The target is an AlpA-family transcriptional regulator from Rhodobacterales. Its site for binding is a largely hydrophobic helical surface in the C-terminal part of the chain, flanked by a proline-rich loop near the N-terminus. The binder is a 69-residue miniprotein with two helices. All structures and outcomes described here come from computational predictions, and none is an experimental measurement.

Target sequence: MTALTNSTAIPAEPPKFSPAALVPNALLRTPDVCAVTGMARPTLYEAMAKGIFPRPIKLGEKSSAWGAAEVNMWCAYRLAGKTEDQLKTLVIELTEARKHCA

Starting binder: SREEKRRRARENARAVVDMMLEQARRQAAESGDDSPEARRRLARLERAIERNRPRLERVALRVYLREAQ

Predicted starting complex, target first:
Amino acid sequence: MTALTNSTAIPAEPPKFSPAALVPNALLRTPDVCAVTGMARPTLYEAMAKGIFPRPIKLGEKSSAWGAAEVNMWCAYRLAGKTEDQLKTLVIELTEARKHCA
Amino acid sequence: SREEKRRRARENARAVVDMMLEQARRQAAESGDDSPEARRRLARLERAIERNRPRLERVALRVYLREAQ
Repeated sequence: MTALTNSTAIPAEPPKFSPAALVPNALLRTPDVCAVTGMARPTLYEAMAKGIFPRPIKLGEKSSAWGAAEVNMWCAYRLAGKTEDQLKTLVIELTEARKHCA
Repeated sequence: SREEKRRRARENARAVVDMMLEQARRQAAESGDDSPEARRRLARLERAIERNRPRLERVALRVYLREAQ
């Protein structure tokens, strides 16, 4: 048995953004991502493990973050009703695009 | 045609990034926070999206084309 929870654990609609979730710099931490996406921390980790949410960028030995633009793009796709497979494709392309960022 | 498919893919990519901007603006408006700090936060997010537009559009393009196979 490889899966105890199905893909429907991801909320159908993201919650309303808080002012903190609209942080203007390029980097979001785990609490910000949870607030923006509506995913609880365990759900976020499961989504990353399944490849339906991008993994964070390592900033140092104990520091990780996501780009705000990436997270907002992910939310836009989810609001558009994209399937899990479509989100996996998005995650691959988002991760690949990091290699070309100045 | 192949040319038409690529045109639609580029239009879709542009529309995705435009939708990201509109969603950010809508959510800021719905927050009810009209403070100068809230306006500055939205402006910074808009600038970040626009600064990354070529990369974001490329991502949307590749997603669209992979799904069209």

Each round mutates the parent, meaning the best design so far, and is judged against it. Mutations are always in the binder, and the residues they contact belong to the target.

Round 1 combines Gln27Phe in the first helix with Leu56Phe in the second. Gln27 rests against the target's Phe17, and Leu56 against Ala69 and Met73. Predicted binding is much weaker. The model cannot place the variant reliably, so there are no contacts to explain the loss.

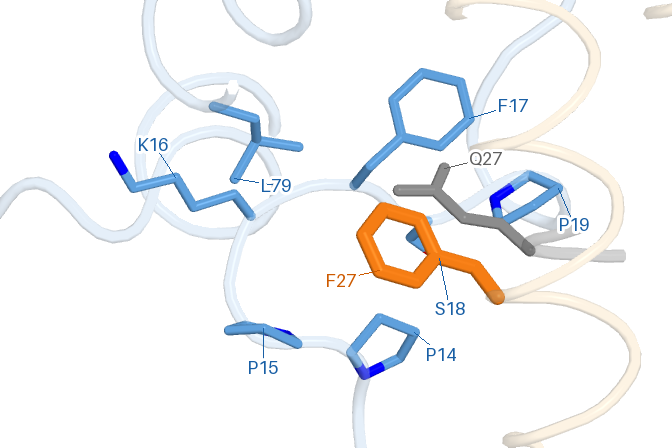
Gln27Phe near target Pro15, Phe17 and Pro19, with the old side chain gray, the new one orange and target residues blue. Here and below, any dashes link polar atoms that lie close in one sampled model; the discussion ignores those that don't recur across predictions.

Round 2 pairs Leu56Phe with Glu30Ala, at a position with no lasting target contact. The variant comes out behind in the prediction. Ala30 makes no steady contact either, while Phe56 keeps Ala69 but loses Met73. The binder shifts and Gln27 leaves Phe17, which suggests that the ring fits awkwardly in this setting.

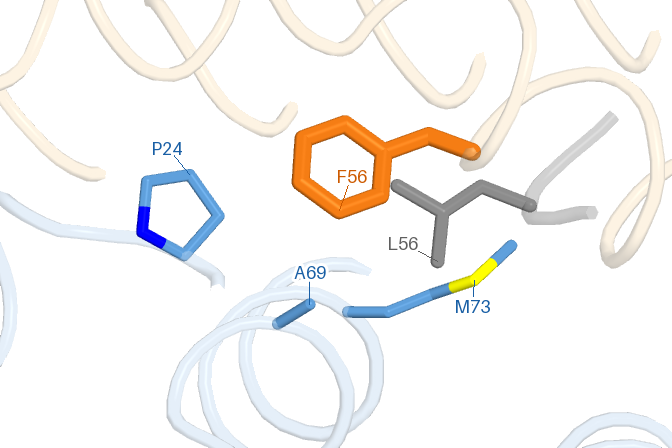
Leu56Phe with target Pro24, Ala69 and Met73.

Round 3 makes Met20Arg and Glu67Asp. Met20 lies against Asn72 and Met73, and Glu67 hydrogen-bonds to Gln86. The pair is expected to reduce affinity sharply. No trustworthy pose emerges. Burying a charge beside Met73 could be costly, as could shortening the side chain that reaches Gln86.

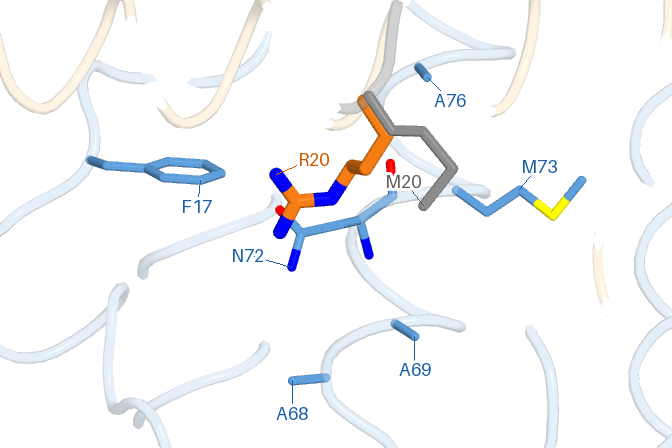
Met20Arg, laid onto the parent's pose, near target Asn72, Met73 and Ala76.

In round 4, Arg55Trp accompanies Leu56Phe. Arg55 lies along Ala97 and Cys101, next to Leu56 on Ala69 and Met73. This variant is expected to be a much stronger binder and becomes the parent. In a shifted pose, Trp55 touches Ala69, Glu70, Leu94 and Ala97, while Phe56 holds both Ala69 and Met73. The broad indole probably covers this mostly nonpolar patch better than arginine does. Phe56's earlier results point toward Trp55 as the difference, although the two rings may work together.

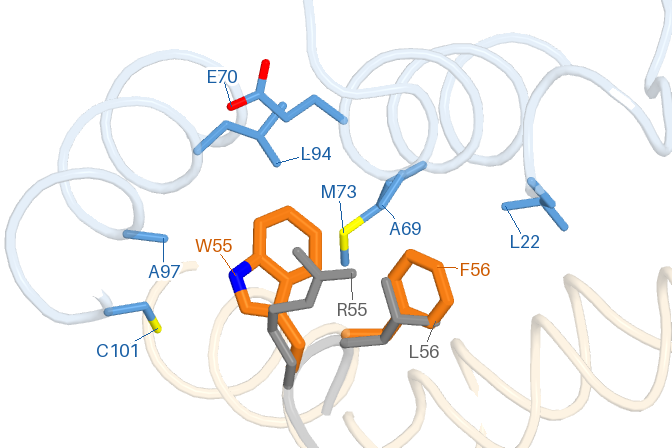
Arg55Trp and Leu56Phe, with the old binder laid onto the new pose, among target Ala69, Glu70, Met73, Leu94 and Ala97.

Round 5 brings Asn52Tyr and Glu67Leu. Asn52 only grazes Pro24, and Glu67 now sits against Thr89. The variant falls far behind in the prediction. Its placement is too uncertain to interpret, so crowding by the tyrosine and loss of the glutamate both remain possible causes.

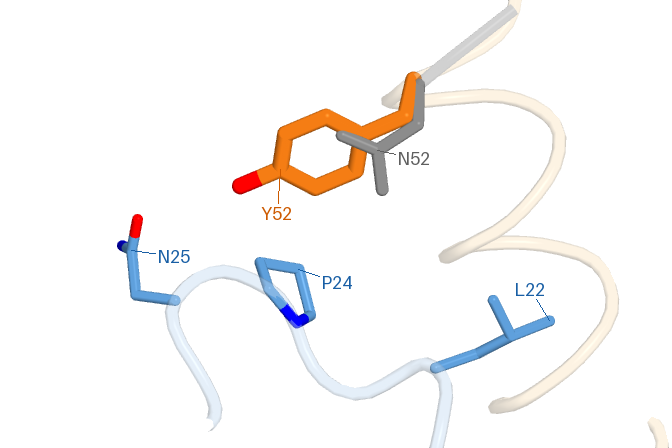
Asn52Tyr, laid onto the parent's pose, beside target Leu22, Pro24 and Asn25.

Round 6 combines Gln27Phe and Glu30Ala. In this parent, Gln27 touches Lys16 and Phe17, while Glu30 still has no regular partner. Predicted binding is stronger, and both mutations are carried forward. The pose adjusts, with Phe27 meeting Pro15 and Pro19 and Ala30 meeting Pro14. Proline rings offer nonpolar faces that plausibly suit both side chains. Each mutation appeared earlier in a losing pair that lacked Trp55, so the surrounding sequence seems to matter.

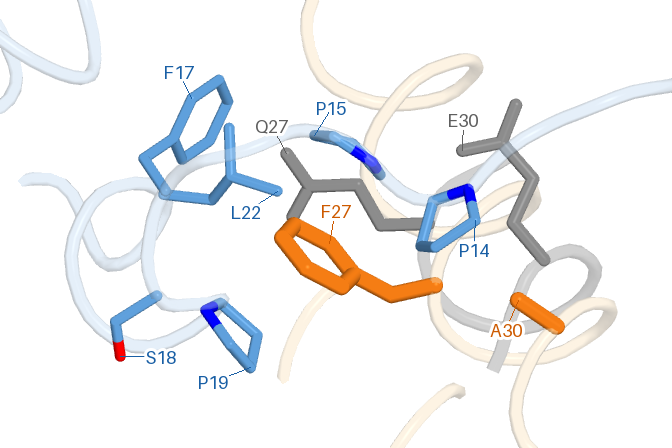
Gln27Phe and Glu30Ala, with the old binder laid onto the new pose, along target Pro14, Pro15, Phe17 and Pro19.

Round 7 tests Asn12Phe and Ala48Ile. Asn12 leans on Tyr77, and Ala48 brushes Pro24. The variant is expected to be a far weaker binder. Ile48 reaches Leu22 and Pro24, but Phe12 hardly meets Tyr77, and the binder's Val16 slips off Met73 and Ala76. The added bulk may push the binder out of register, though either mutation could be responsible.

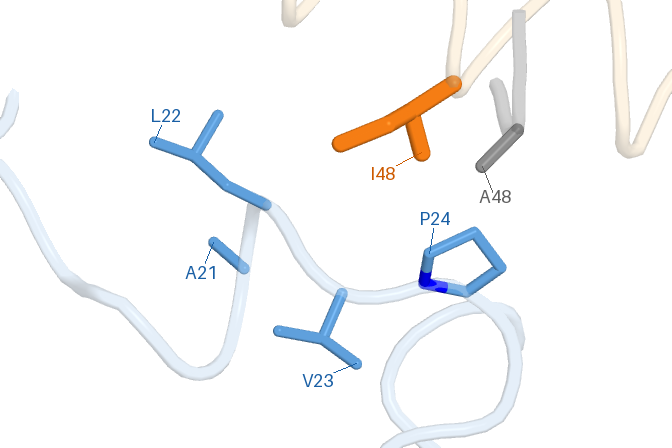
Ala48Ile beside target Leu22, Val23 and Pro24.

Round 8 makes Arg26Leu and Val63Ala. Arg26 skims Glu13, Pro14 and Pro15, while Val63 nestles against Thr89, Leu90 and Glu93. These mutations are expected to reduce affinity. The pose moves, Leu26 finds no stable partner, and Ala63 retains only Glu93. Trimming the valine probably leaves a gap over Leu90, and losing the arginine may add to the cost.

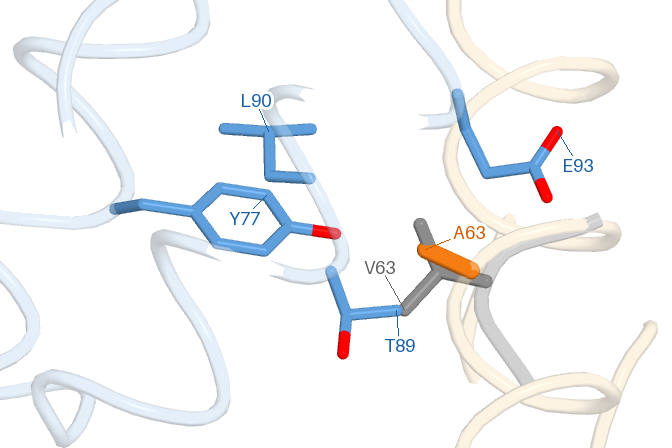
Val63Ala with target Tyr77, Thr89, Leu90 and Glu93.

In round 9, the mutations are Met19Leu and Ala60Leu. Met19 stretches across Asn72, Cys75, Ala76 and Leu79, and Ala60 lightly touches Met73 and Tyr77. Predicted binding is much weaker. The model settles on no dependable arrangement. A branched leucine might fail to follow methionine's flexible path, or might overfill the space at position 60.

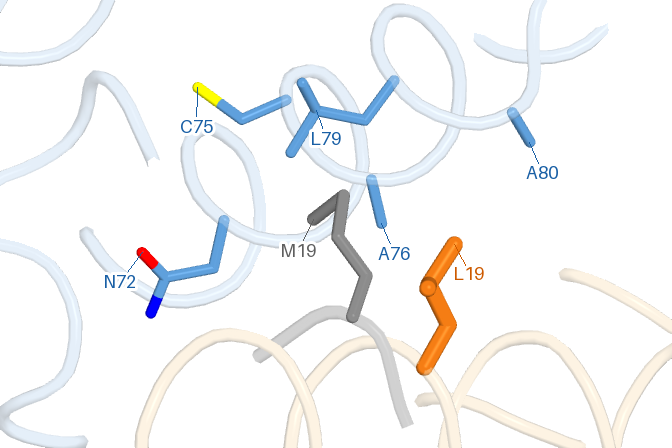
Met19Leu against target Asn72, Cys75, Ala76 and Leu79.

Round 10 pairs Asn12Thr with Arg62Glu. Asn12 contacts Tyr77, and Arg62 forms a salt bridge with Glu93. The prediction is essentially unchanged, and the parent stays. Thr12 still meets Tyr77, while Glu62 lies against Glu93 despite their like charges. That salt bridge apparently contributes little, perhaps because water screens it.

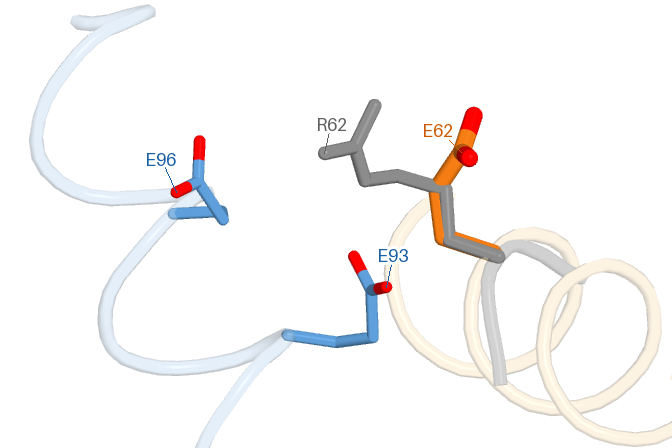
Arg62Glu near target Glu93 and Glu96.

Round 11 makes Asn12Asp, again at the Tyr77 contact, and Asn52Ala, where the asparagine now rests on Pro24. The pair is expected to enhance affinity, and this variant becomes the parent. Asp12 keeps its hold on Tyr77, adds a hydrogen bond to it, and forms a salt bridge with Lys82. Ala52 preserves the Pro24 contact. The carboxylate is an appealing explanation, but alanine also favors helix formation, and the two effects are not separated.

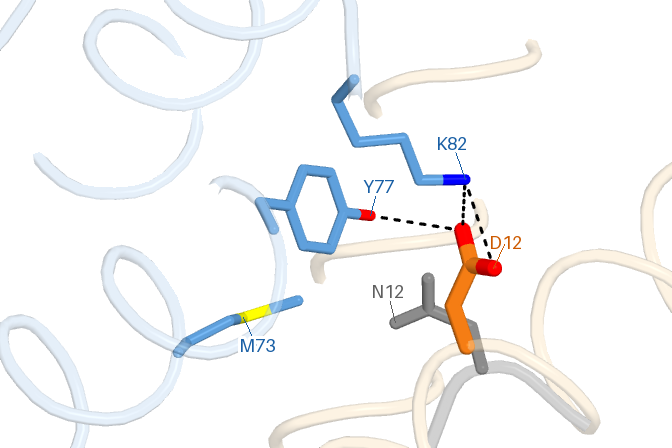
Asn12Asp with target Met73, Tyr77 and Lys82.

Round 12 tries Gln23Trp with Arg62Glu. Gln23 touches Pro15, Phe17 and Leu22, and Arg62 is paired with Glu93. The variant comes out level in the prediction and is not kept. Trp23 retains Phe17 and Leu22 but gives up Pro15, the binder's Arg26 and Phe27 each lose a proline contact, and Glu62 again sits near Glu93. The larger ring seems to trade contacts without improving the fit.

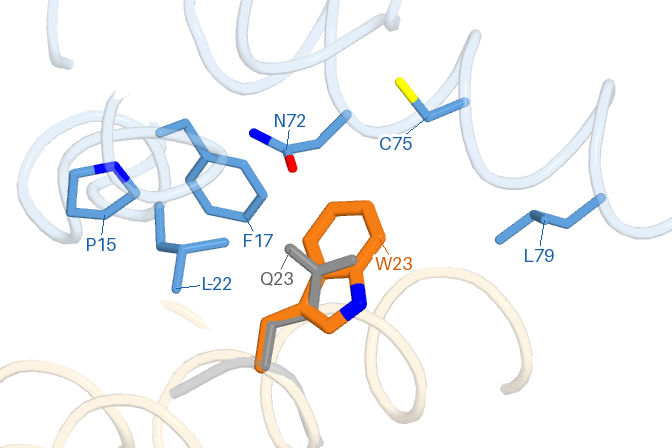
Gln23Trp among target Pro15, Phe17 and Leu22.

Round 13 combines Phe27Glu with Arg62Gln, at the Glu93 salt bridge. By now Phe27 spreads over Pro14, Pro15, Phe17, Ser18, Pro19 and Leu22. Predicted binding is about the same, so the parent stands. Glu27 keeps only Phe17 and Pro19, its neighbors lose loop contacts too, and Gln62 stays against Glu93. The contacts do not explain why this costs so little, and the result cautions against crediting Phe27 alone for round 6.

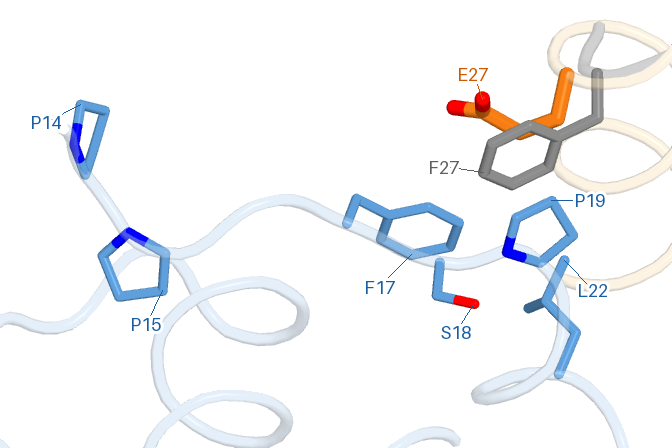
Phe27Glu beside target Pro14, Pro15, Phe17, Pro19 and Leu22.

Round 14 introduces Ala48Phe and Ala60Arg. Both alanines make only glancing contact, Ala48 with Pro24 and Ala60 with Met73 and Tyr77. The variant is expected to be a weaker binder. Phe48 merely brushes Val23 and Pro24. Arg60 presses against Met73 and Tyr77 and brings positive charge near Lys82, while the binder's Asp12 loses its hydrogen bond and salt bridge. Disruption of that polar cluster is the likely cost.

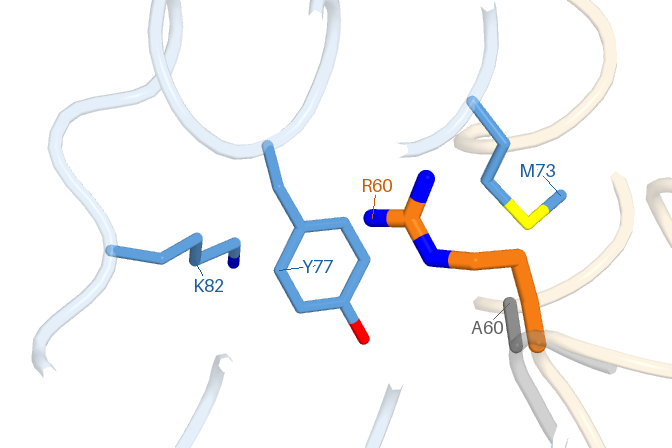
Ala60Arg near target Met73, Tyr77 and Lys82.

Round 15 repeats Ala48Phe, at the edge of Pro24, this time with Arg62Tyr in place of the arginine that pairs with Glu93. Expected affinity holds steady, and the parent is retained. Phe48 again only skims Val23 and Pro24, and Tyr62 lies against Glu93. Since Phe48 is tolerated here, Arg60 looks like the main problem in round 14.

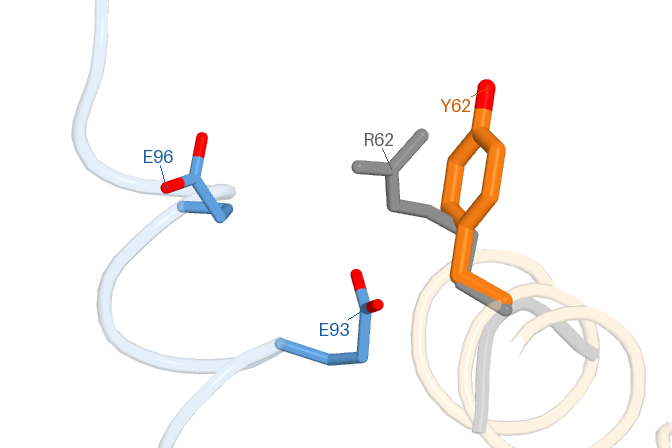
Arg62Tyr with target Glu93 and Glu96.

Round 16 makes Ala48Leu and Arg62Ser, where the parent again has a faint Pro24 contact and the Glu93 salt bridge. The variant comes out neither ahead nor behind in the prediction. Leu48 grazes Val23 and Pro24, and Ser62 still touches Glu93. Both positions appear peripheral enough to accept quite different side chains.

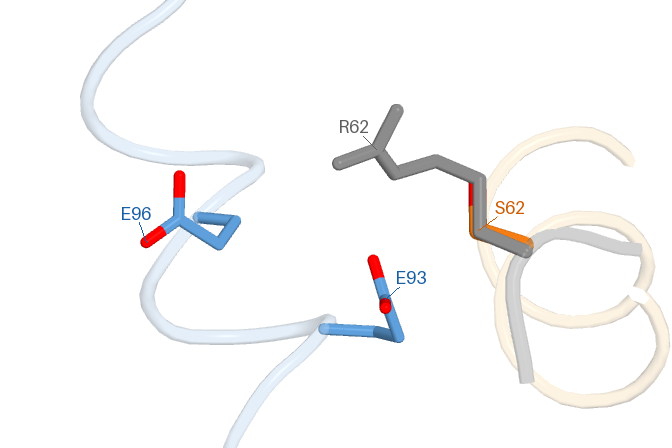
Arg62Ser next to target Glu93 and Glu96.

The best design overall is the one from round 11, carrying Asn12Asp, Gln27Phe, Glu30Ala, Asn52Ala, Arg55Trp and Leu56Phe. Its predicted binding is much stronger than that of the starting binder, and its interface is modelled with confidence.

Final binder: SREEKRRRAREDARAVVDMMLEQARRFAAASGDDSPEARRRLARLERAIERARPWFERVALRVYLREAQ

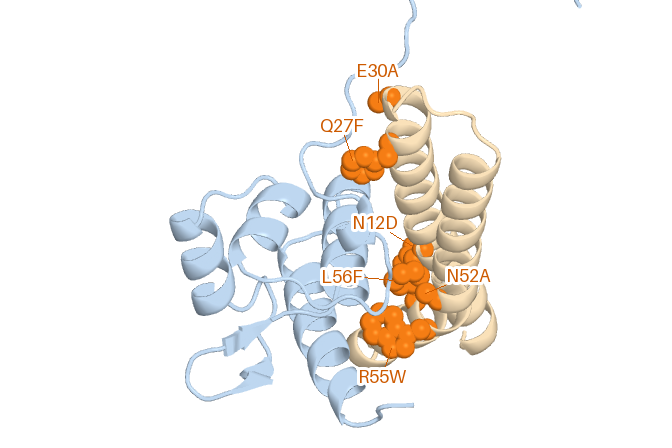
The whole final complex, with the target pale blue, the binder pale orange and side chains that differ from the start as orange spheres.

Against this target, the predictions favor a hydrophobic core along the helical surface. Binder positions 55 and 56 do best as tryptophan and phenylalanine together, covering the target's Ala69, Met73, Leu94 and Ala97. Val59 and Val63 extend that core toward Leu90, while Val16, Met19 and Met20 cover the region around Asn72 and Ala76. At the rim, the predictions favor aspartate at position 12, facing Tyr77 and Lys82, together with alanine at 52 against Pro24. Phe27 and Ala30 suit the proline-rich loop, although the ring appears replaceable. Position 62 accepts charged, polar and aromatic side chains, and 48 tolerates leucine or phenylalanine.

The predictions argue against enlarging Ala60, especially with a positive charge near the target's Lys82, and against shrinking Val63. Large rings at 12 or 52, isoleucine at 48, and replacements for Met19, Met20, Arg26 or Glu67 also call for caution. All of these warnings come from paired mutations, so the blame on any single position remains an inference.